A minibinder series against a MobA-like NTP transferase

The target was a MobA-like NTP transferase domain-containing protein from Pseudomonadota.

Target sequence: MTIGIVIAAAGRGTRFTRAGGSGNKLNALLGNVTVFEQTLSQALASGMPVQVVTRPDNLPVQRVCAAHQIAVTLLASPGLGDSIAAGVAATPRWDGWLIHLADMPFVTPQIFIQTAAALRQYAIARPCFAQRPGHPVGFSAALRAPLCALHGDDGGRSLLHGQQVHLFSVDSADIMQDIDFPSQLSASE

Starting binder: SNPGSLLSDEDLEFFVEQQEKNYADADTPAKKANVIKMFRKMLKSQKVSPKDIERYMSRLRKFAASQ

A model of the two together, with the target as the first chain:
């Protein structure tokens, strides 16, 4: 049984740009590395295989992936559902997927490991802090076909609706913390 | 509250089986070596006892040698 991490990195970051950020937020520096590289490094430290989905025009993300020898699926589609479907389709040998977002650099390796361990017993699992569910979202092999059928902006919310989702408690809000505003980059100091 | 064990025996069995498959699926010696290296780091990060780390690392290395 192989469980891997799909990182959706094909977003344009329009909220970040409207808030005065320069360029794609995934390429902005968070300390000494980009937002994307920090997210990727945390996922890799879990010891799980990683598949990244990004745009053909996002060369900085592609270069980071190449430096870490990480498989990349290129997708011009802007939709999160399209990115998830492409990442799952590119990993036919996997038996489970932790769906993660490229703008969430604070999720630790322990959270990825706990989510994967939960898939031994549950079809869908995700971490929860203070009654709020976060990321990554884990899906077992039973969800392969519906994951591959995602399209447009449907980030898997339709799959969670009407399904039993196992929530496990964690002690940090890091599972919910993304980068949407330039001010969040300086707060890391 | 007291920190508990982060991985059960069933969890450890599950992850070593995954690493055996990941090792077999890796298509270069560098990727194969990385599977072994990252598994030890993962076990340490989950506060697995030194005895269990050696037990499961030995199993993975024996699997690797059989390939």
């Amino acid at each position: 049984m192989t469980i891997g991490i799909v990182i959706a990195a094909a977003g344009r970051g329009t909220r970040f740009t409207r808030a005065g950020g320069s360029g794609n937020k995934l390429n902005a520096l968070l300390g000494n590395v980009t937002v994307f590289e920090q997210t990727l490094s945390q996922a890799l430290a879990s010891g799980m295989p990683v598949q990244v989905v990004t745009r053909p025009d996002n060369l900085p993300v592609q270069r980071v992936c190449a430096a870490h020898q990480i498989a990349v699926t290129l997708l011009a589609s802007p939709g999160l559902g399209d990115s998830i479907a492409a990442g799952v389709a590119a990993t036919p040998r996997w038996d489970g997927w932790l769906i993660h977002l490229a703008d969430m650099p604070f999720v630790t390796p322990q959270i990825f490991i706990q989510t994967a361990a939960a898939l031994r017993q549950y079809a869908i699992a995700r971490p929860c802090f203070a009654q709020r569910p976060g990321h990554p979202v884990g899906f077992s092999a039973a969800l392969r076909a519906p994951l591959c059928a995602l399209h447009g902006d449907d980030g898997g919310r339709s799959l969670l609706h009407g399904q039993q989702v196992h929530l496990f408690s964690v002690d940090s809000a890091d599972i919910m913390q993304d980068i949407d505003f330039p001010s969040q980059l300086s707060a890391s100091e | 509250s007291n920190p508990g064990s982060l991985l059960s025996d069933e969890d450890l069995e599950f992850f070593v089986e995954q690493q055996e498959k990941n090792y077999a699926d890796a298509d270069t010696p560098a990727k194969k070596a990385n599977v072994i290296k990252m598994f030890r780091k993962m076990l340490k990060s989950q506060k697995v006892s030194p005895k269990d780390i050696e037990r499961y690392m030995s199993r993975l290395r024996k699997f690797a040698a059989s390939q």

All structures and effects on binding were computed predictions, not measurements.

1. F14V replaced Phe14 in the binder's first helix, whose ring lay against target Met1, Ile3 and Arg120. Predicted affinity fell sharply relative to the starting design, which served as the current lead. The mutant could not be placed on the target with confidence. Valine probably lacked the reach to cover the same nonpolar surface, and its branching close to the backbone is also less suited to a helix.

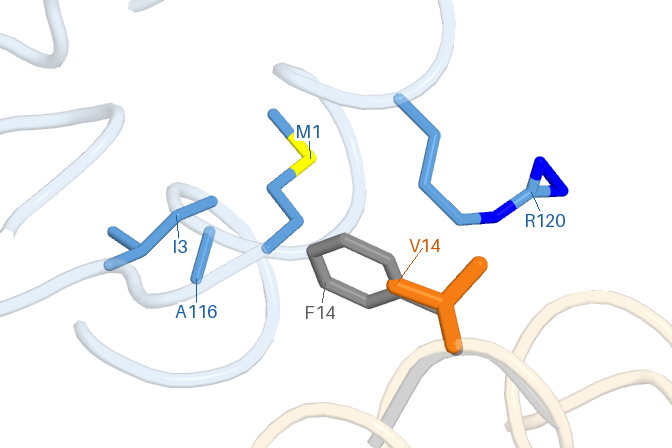
F14V laid onto the earlier design's pose, with the old side chain in gray, the new one in orange and target Met1, Ile3, Ala116 and Arg120 in blue. The close-ups each come from a single predicted structure, whose polar contacts are dashed; only those that persist from model to model count as bonds in the text.

2. D25G removed the side chain of Asp25, a helix 1 residue that formed a salt bridge with target Arg93. Outcome: binder predicted to be far looser than the current lead. No reliable bound arrangement emerged. Both the lost charge pair and glycine's tendency to destabilize helices could have contributed, and this mutant did not separate them.

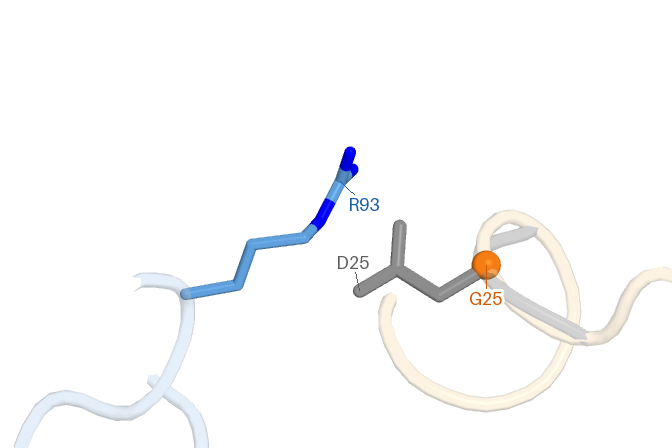
D25G laid onto the earlier design's pose, with target Arg93.

3. F14W put a larger ring system in place of binder Phe14, the neighbor of target Met1, Ile3 and Arg120. The entry for this mutant was a large predicted regression from the current lead. Its position on the target was uncertain. Taken with the valine result, this suggested a site that required a particular shape, where extra hydrophobic bulk was no substitute for fit.

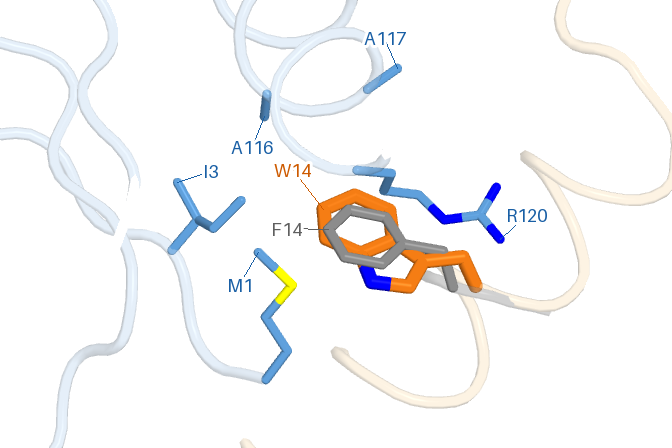
F14W with target Met1, Ile3, Ala116, Ala117 and Arg120.

4. Q46F changed Gln46 in the binder's second helix, which rested on target Gln110 and Ile113. Computed affinity rose greatly against the current lead, and the mutation was carried forward. Phe46 kept those partners and also reached target Pro109. The binder shifted, bringing its Leu7 against target Gln110, Ile113 and Gln114. In exchange, binder Asp11 lost its salt bridge to target Arg120, binder Phe14 left target Met1, and binder Phe15 left target Ala116. A phenyl ring probably buried the nonpolar surface of Pro109 and Ile113 better than a polar amide could, though the shift may also have mattered.

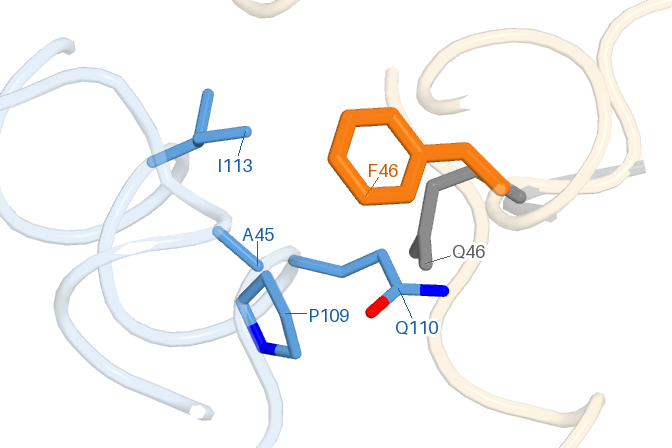
Q46F with target Ala45, Pro109, Gln110 and Ile113, the old binder laid onto the new pose.

5. F14I altered binder Phe14, which now touched target Ile3, Met48, Ala116, Ala117 and Arg120. Outcome: binding expected to be much weaker than in the current lead. Ile14 held on to Ala117 and Arg120 but no longer reached the rest, while binder Gln18 gained a contact with target Met48. Isoleucine preserved the hydrophobic character but apparently could not span the patch as the flat ring had.

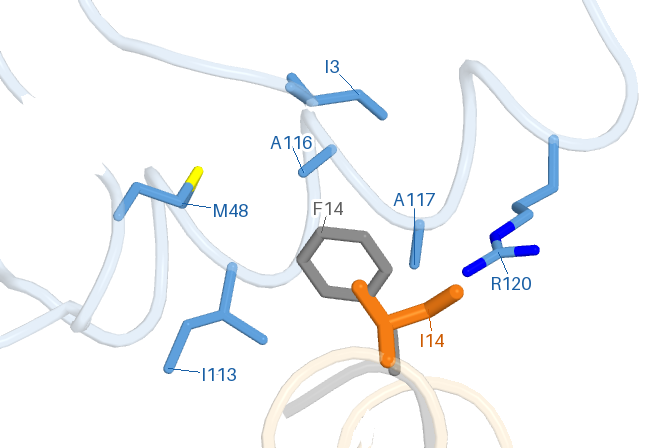
F14I with target Ile3, Met48, Ile113, Ala116, Ala117 and Arg120.

6. N2E placed a negative charge in the binder's N-terminal loop, where Asn2 had no lasting contact with the target. The prediction was entered as essentially no change from the current lead, which was retained. Glu2 found no stable partner either, so the position probably lay too far from the interface for its charge to matter.

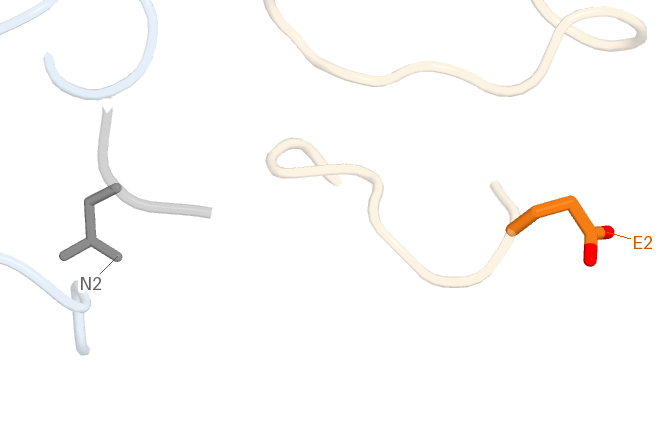
N2E, the old binder laid onto the new pose, with no target residue near enough to draw.

7. F15M substituted a flexible side chain for Phe15 in helix 1, which sat against target Ser46 and Ile113. Modelled affinity stayed about level with the current lead, and the mutation was not kept. Met15 contacted only Ile113. Hydrogen bonds from binder Lys21 to target Thr2 and from binder Asn22 to the backbone of target Gly47 also disappeared. Methionine may have been long and nonpolar enough to stand in for the ring here, but the contacts did not explain why the losses cost so little.

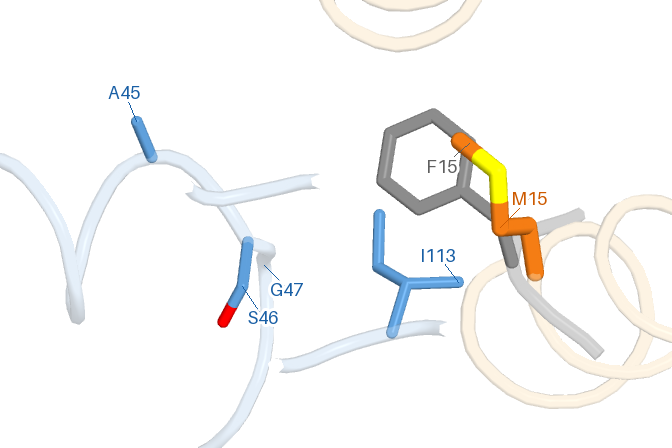
F15M with target Ala45, Ser46, Gly47 and Ile113.

8. E17D shortened Glu17 in helix 1, a salt-bridge partner of target Arg120, by one methylene group. Outcome: binder computed to hold far more loosely than the current lead. The mutant had no trustworthy placement on the target. Since the charge was unchanged, the likely causes were a carboxylate that fell short of the arginine, aspartate's lower preference for helices, or both.

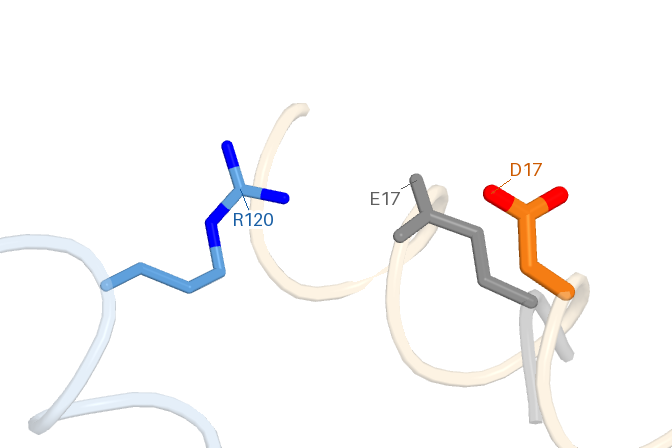
E17D with target Arg120.

9. F14Y added a hydroxyl to the ring of binder Phe14, which lay among target Ile3, Met48, Ala116, Ala117 and Arg120. This entry marked a large step back from the current lead in predicted binding. How the mutant sat on the target remained unresolved. The hydroxyl may have crowded a close-fitting site, or been forced into mostly nonpolar surroundings without a hydrogen-bond partner.

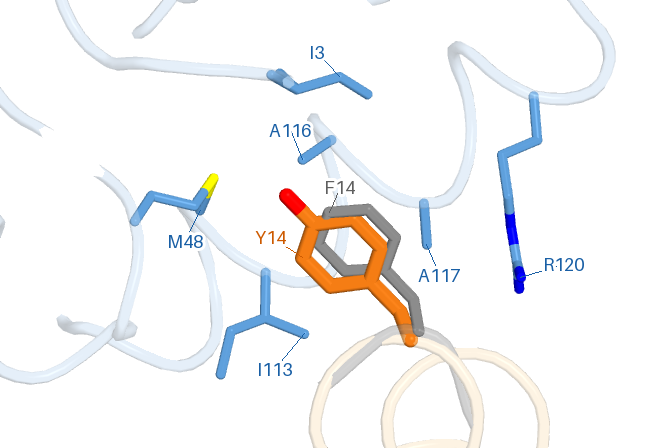
F14Y laid onto the earlier design's pose, with target Ile3, Met48, Ile113, Ala116, Ala117 and Arg120.

10. K21N exchanged Lys21 in helix 1, which was hydrogen-bonded to target Thr2, for a shorter, neutral residue. Predicted affinity increased over the current lead, and K21N was carried forward with Q46F. Asn21 formed a hydrogen bond to the backbone of target Met1, as did binder Gln18. Binder Gln19 gained one to the backbone of target Gly47, and binder Met42 settled against that glycine, while binder Phe14 lost touch with target Met48. The short amide plausibly suited the target's accessible backbone. Removing a positive charge may have helped too, since Lys21 had been close to target Arg93 in the starting design.

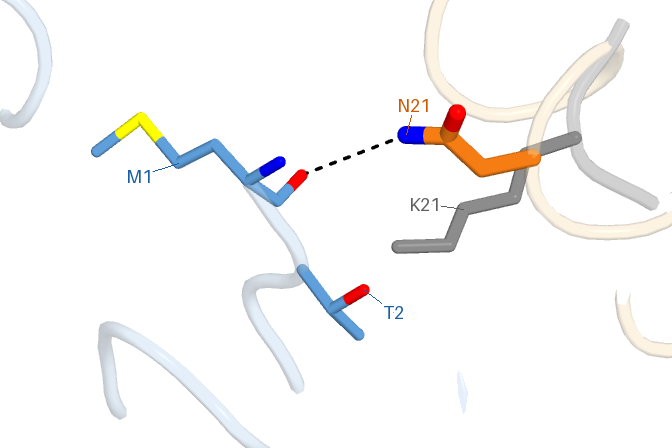
K21N with target Met1 and Thr2.

11. Q19F replaced Gln19 in helix 1, which was hydrogen-bonded to the backbone of target Gly47. Outcome: binder predicted to be tighter than the current lead, so this mutation was kept as well. Phe19 lay against Gly47, and the binder shifted again. Its Asp11 recovered the salt bridge with target Arg120, and its Phe14 and Phe15 returned to target Met1 and Ala116, respectively. Binder Leu6 and Leu7 left target Gln110, and Asp11 left target Gln114. Glycine leaves the backbone open to a flat ring, and that packing, with the restored contacts, probably outweighed the lost hydrogen bond.

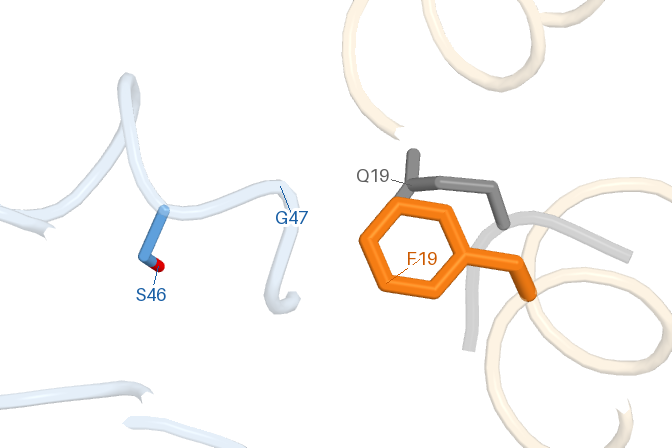
Q19F with target Ser46 and Gly47.

12. F14I was made in this new background, where binder Phe14 once more touched target Met1, Ile3 and Arg120. The entry was a steep predicted decline from the current lead. This time no dependable binding geometry was found. Isoleucine had now fared poorly in both poses, which suggested that the preference for phenylalanine's shape persisted even as its neighbors changed.

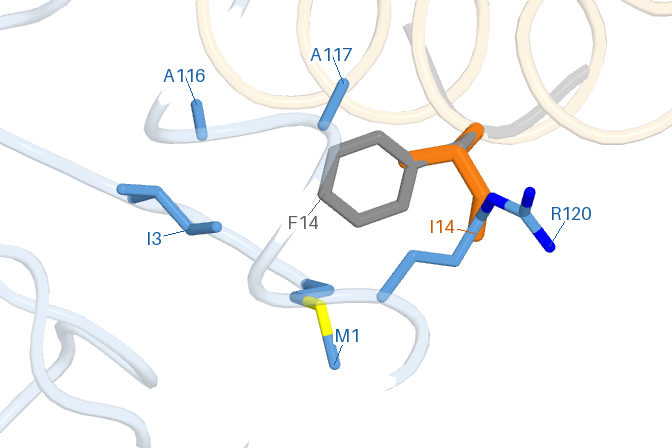
F14I laid onto the earlier design's pose, with target Met1, Ile3, Ala116, Ala117 and Arg120.

13. E10W introduced a bulky aromatic residue in helix 1, where Glu10 only grazed target Arg120. With the current lead as reference, computed affinity dropped greatly. Trp10 did lie against Arg120, so the contacts alone did not account for the result. One possibility was that the glutamate's negative charge had complemented the arginine even without a close pairing.

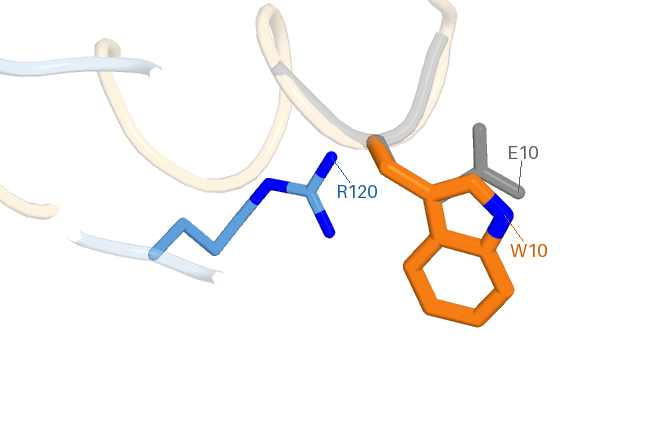
E10W with target Arg120.

14. P3N changed Pro3, a residue in the binder's N-terminal loop with no consistent target partner. Outcome: binding expected to be on par with the current lead, which stayed in place. Asn3 likewise made no persistent contact. As with N2E, the tip of the chain seemed to contribute little to the interface.

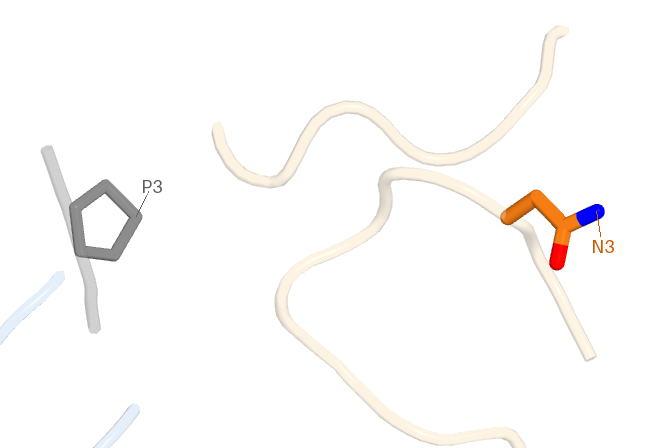
P3N, the old binder laid onto the new pose, with no target residue close enough to show.

15. F15L put a smaller, branched side chain in place of binder Phe15, which by now contacted target Ile113, Ala116 and Ala117. The mutant was entered as a large predicted regression from the current lead. Leu15 reached only Ile113, and the pose moved. Binder Asp11 lost its salt bridge to target Arg120, and binder Phe14 and Gln18 came away from target Met1 and Thr2, respectively. The backbone of binder Leu6 gained a hydrogen bond to target Gln110, while Asp11 met target Gln114 and Phe14 met target Met48. Leucine probably lacked the reach to hold the earlier arrangement. The longer methionine had been tolerated, though in a different background.

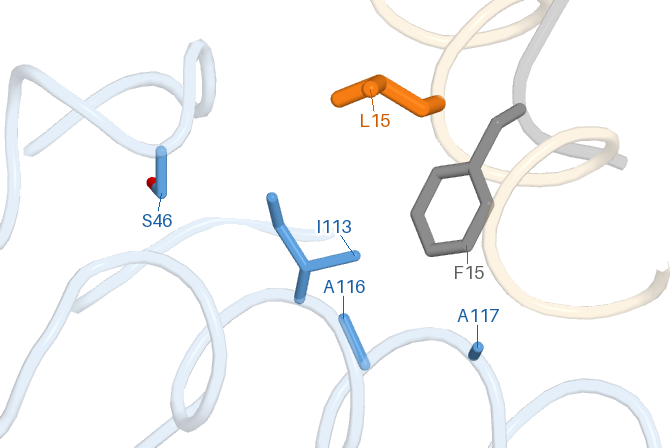
F15L with target Ser46, Ile113, Ala116 and Ala117.

The best design of the series combined Q19F, K21N and Q46F. It ranked far above the starting design in predicted binding, and its interface was modelled with confidence.

Final binder: SNPGSLLSDEDLEFFVEQFENNYADADTPAKKANVIKMFRKMLKSFKVSPKDIERYMSRLRKFAASQ

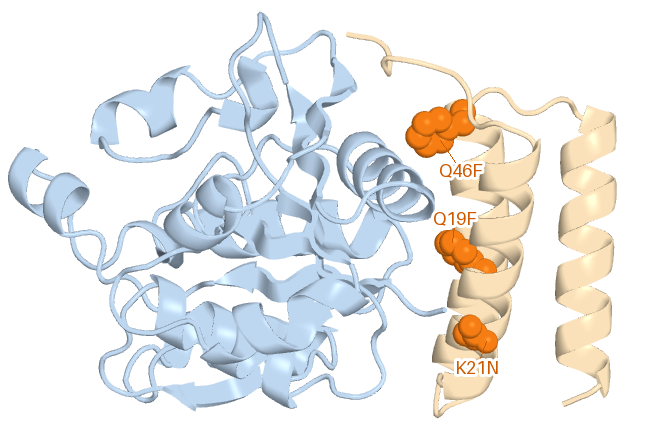
The whole final complex, with the target in pale blue, the binder in pale orange and the side chains that differ from the start as orange spheres.

Against this target, the predictions favored a binder that presented phenylalanines from both helices: Phe14 on target Met1, Ile3 and Arg120; Phe15 on target Ile113, Ala116 and Ala117; Phe19 on target Gly47; and Phe46 on target Gln110, Ile113 and Gln114. Binder Met38 and Met42 added nonpolar packing but were never varied. Neutral amides suited the target's accessible backbone, with binder Gln18, Asn21 and Asn22 bonding to target Ile3, Met1 and Gly47, respectively, although only position 21 was tested.

The predictions also favored keeping the binder's acidic residues: Glu10 and Glu17 near target Arg120, which paired with the untested Asp11, and Asp25, which paired with target Arg93 at the start. They argued against smaller, larger or hydroxyl-bearing replacements at binder position 14, and against leucine at 15, tryptophan at 10, aspartate at 17 and glycine at 25. The mutations at binder positions 2 and 3 made little predicted difference.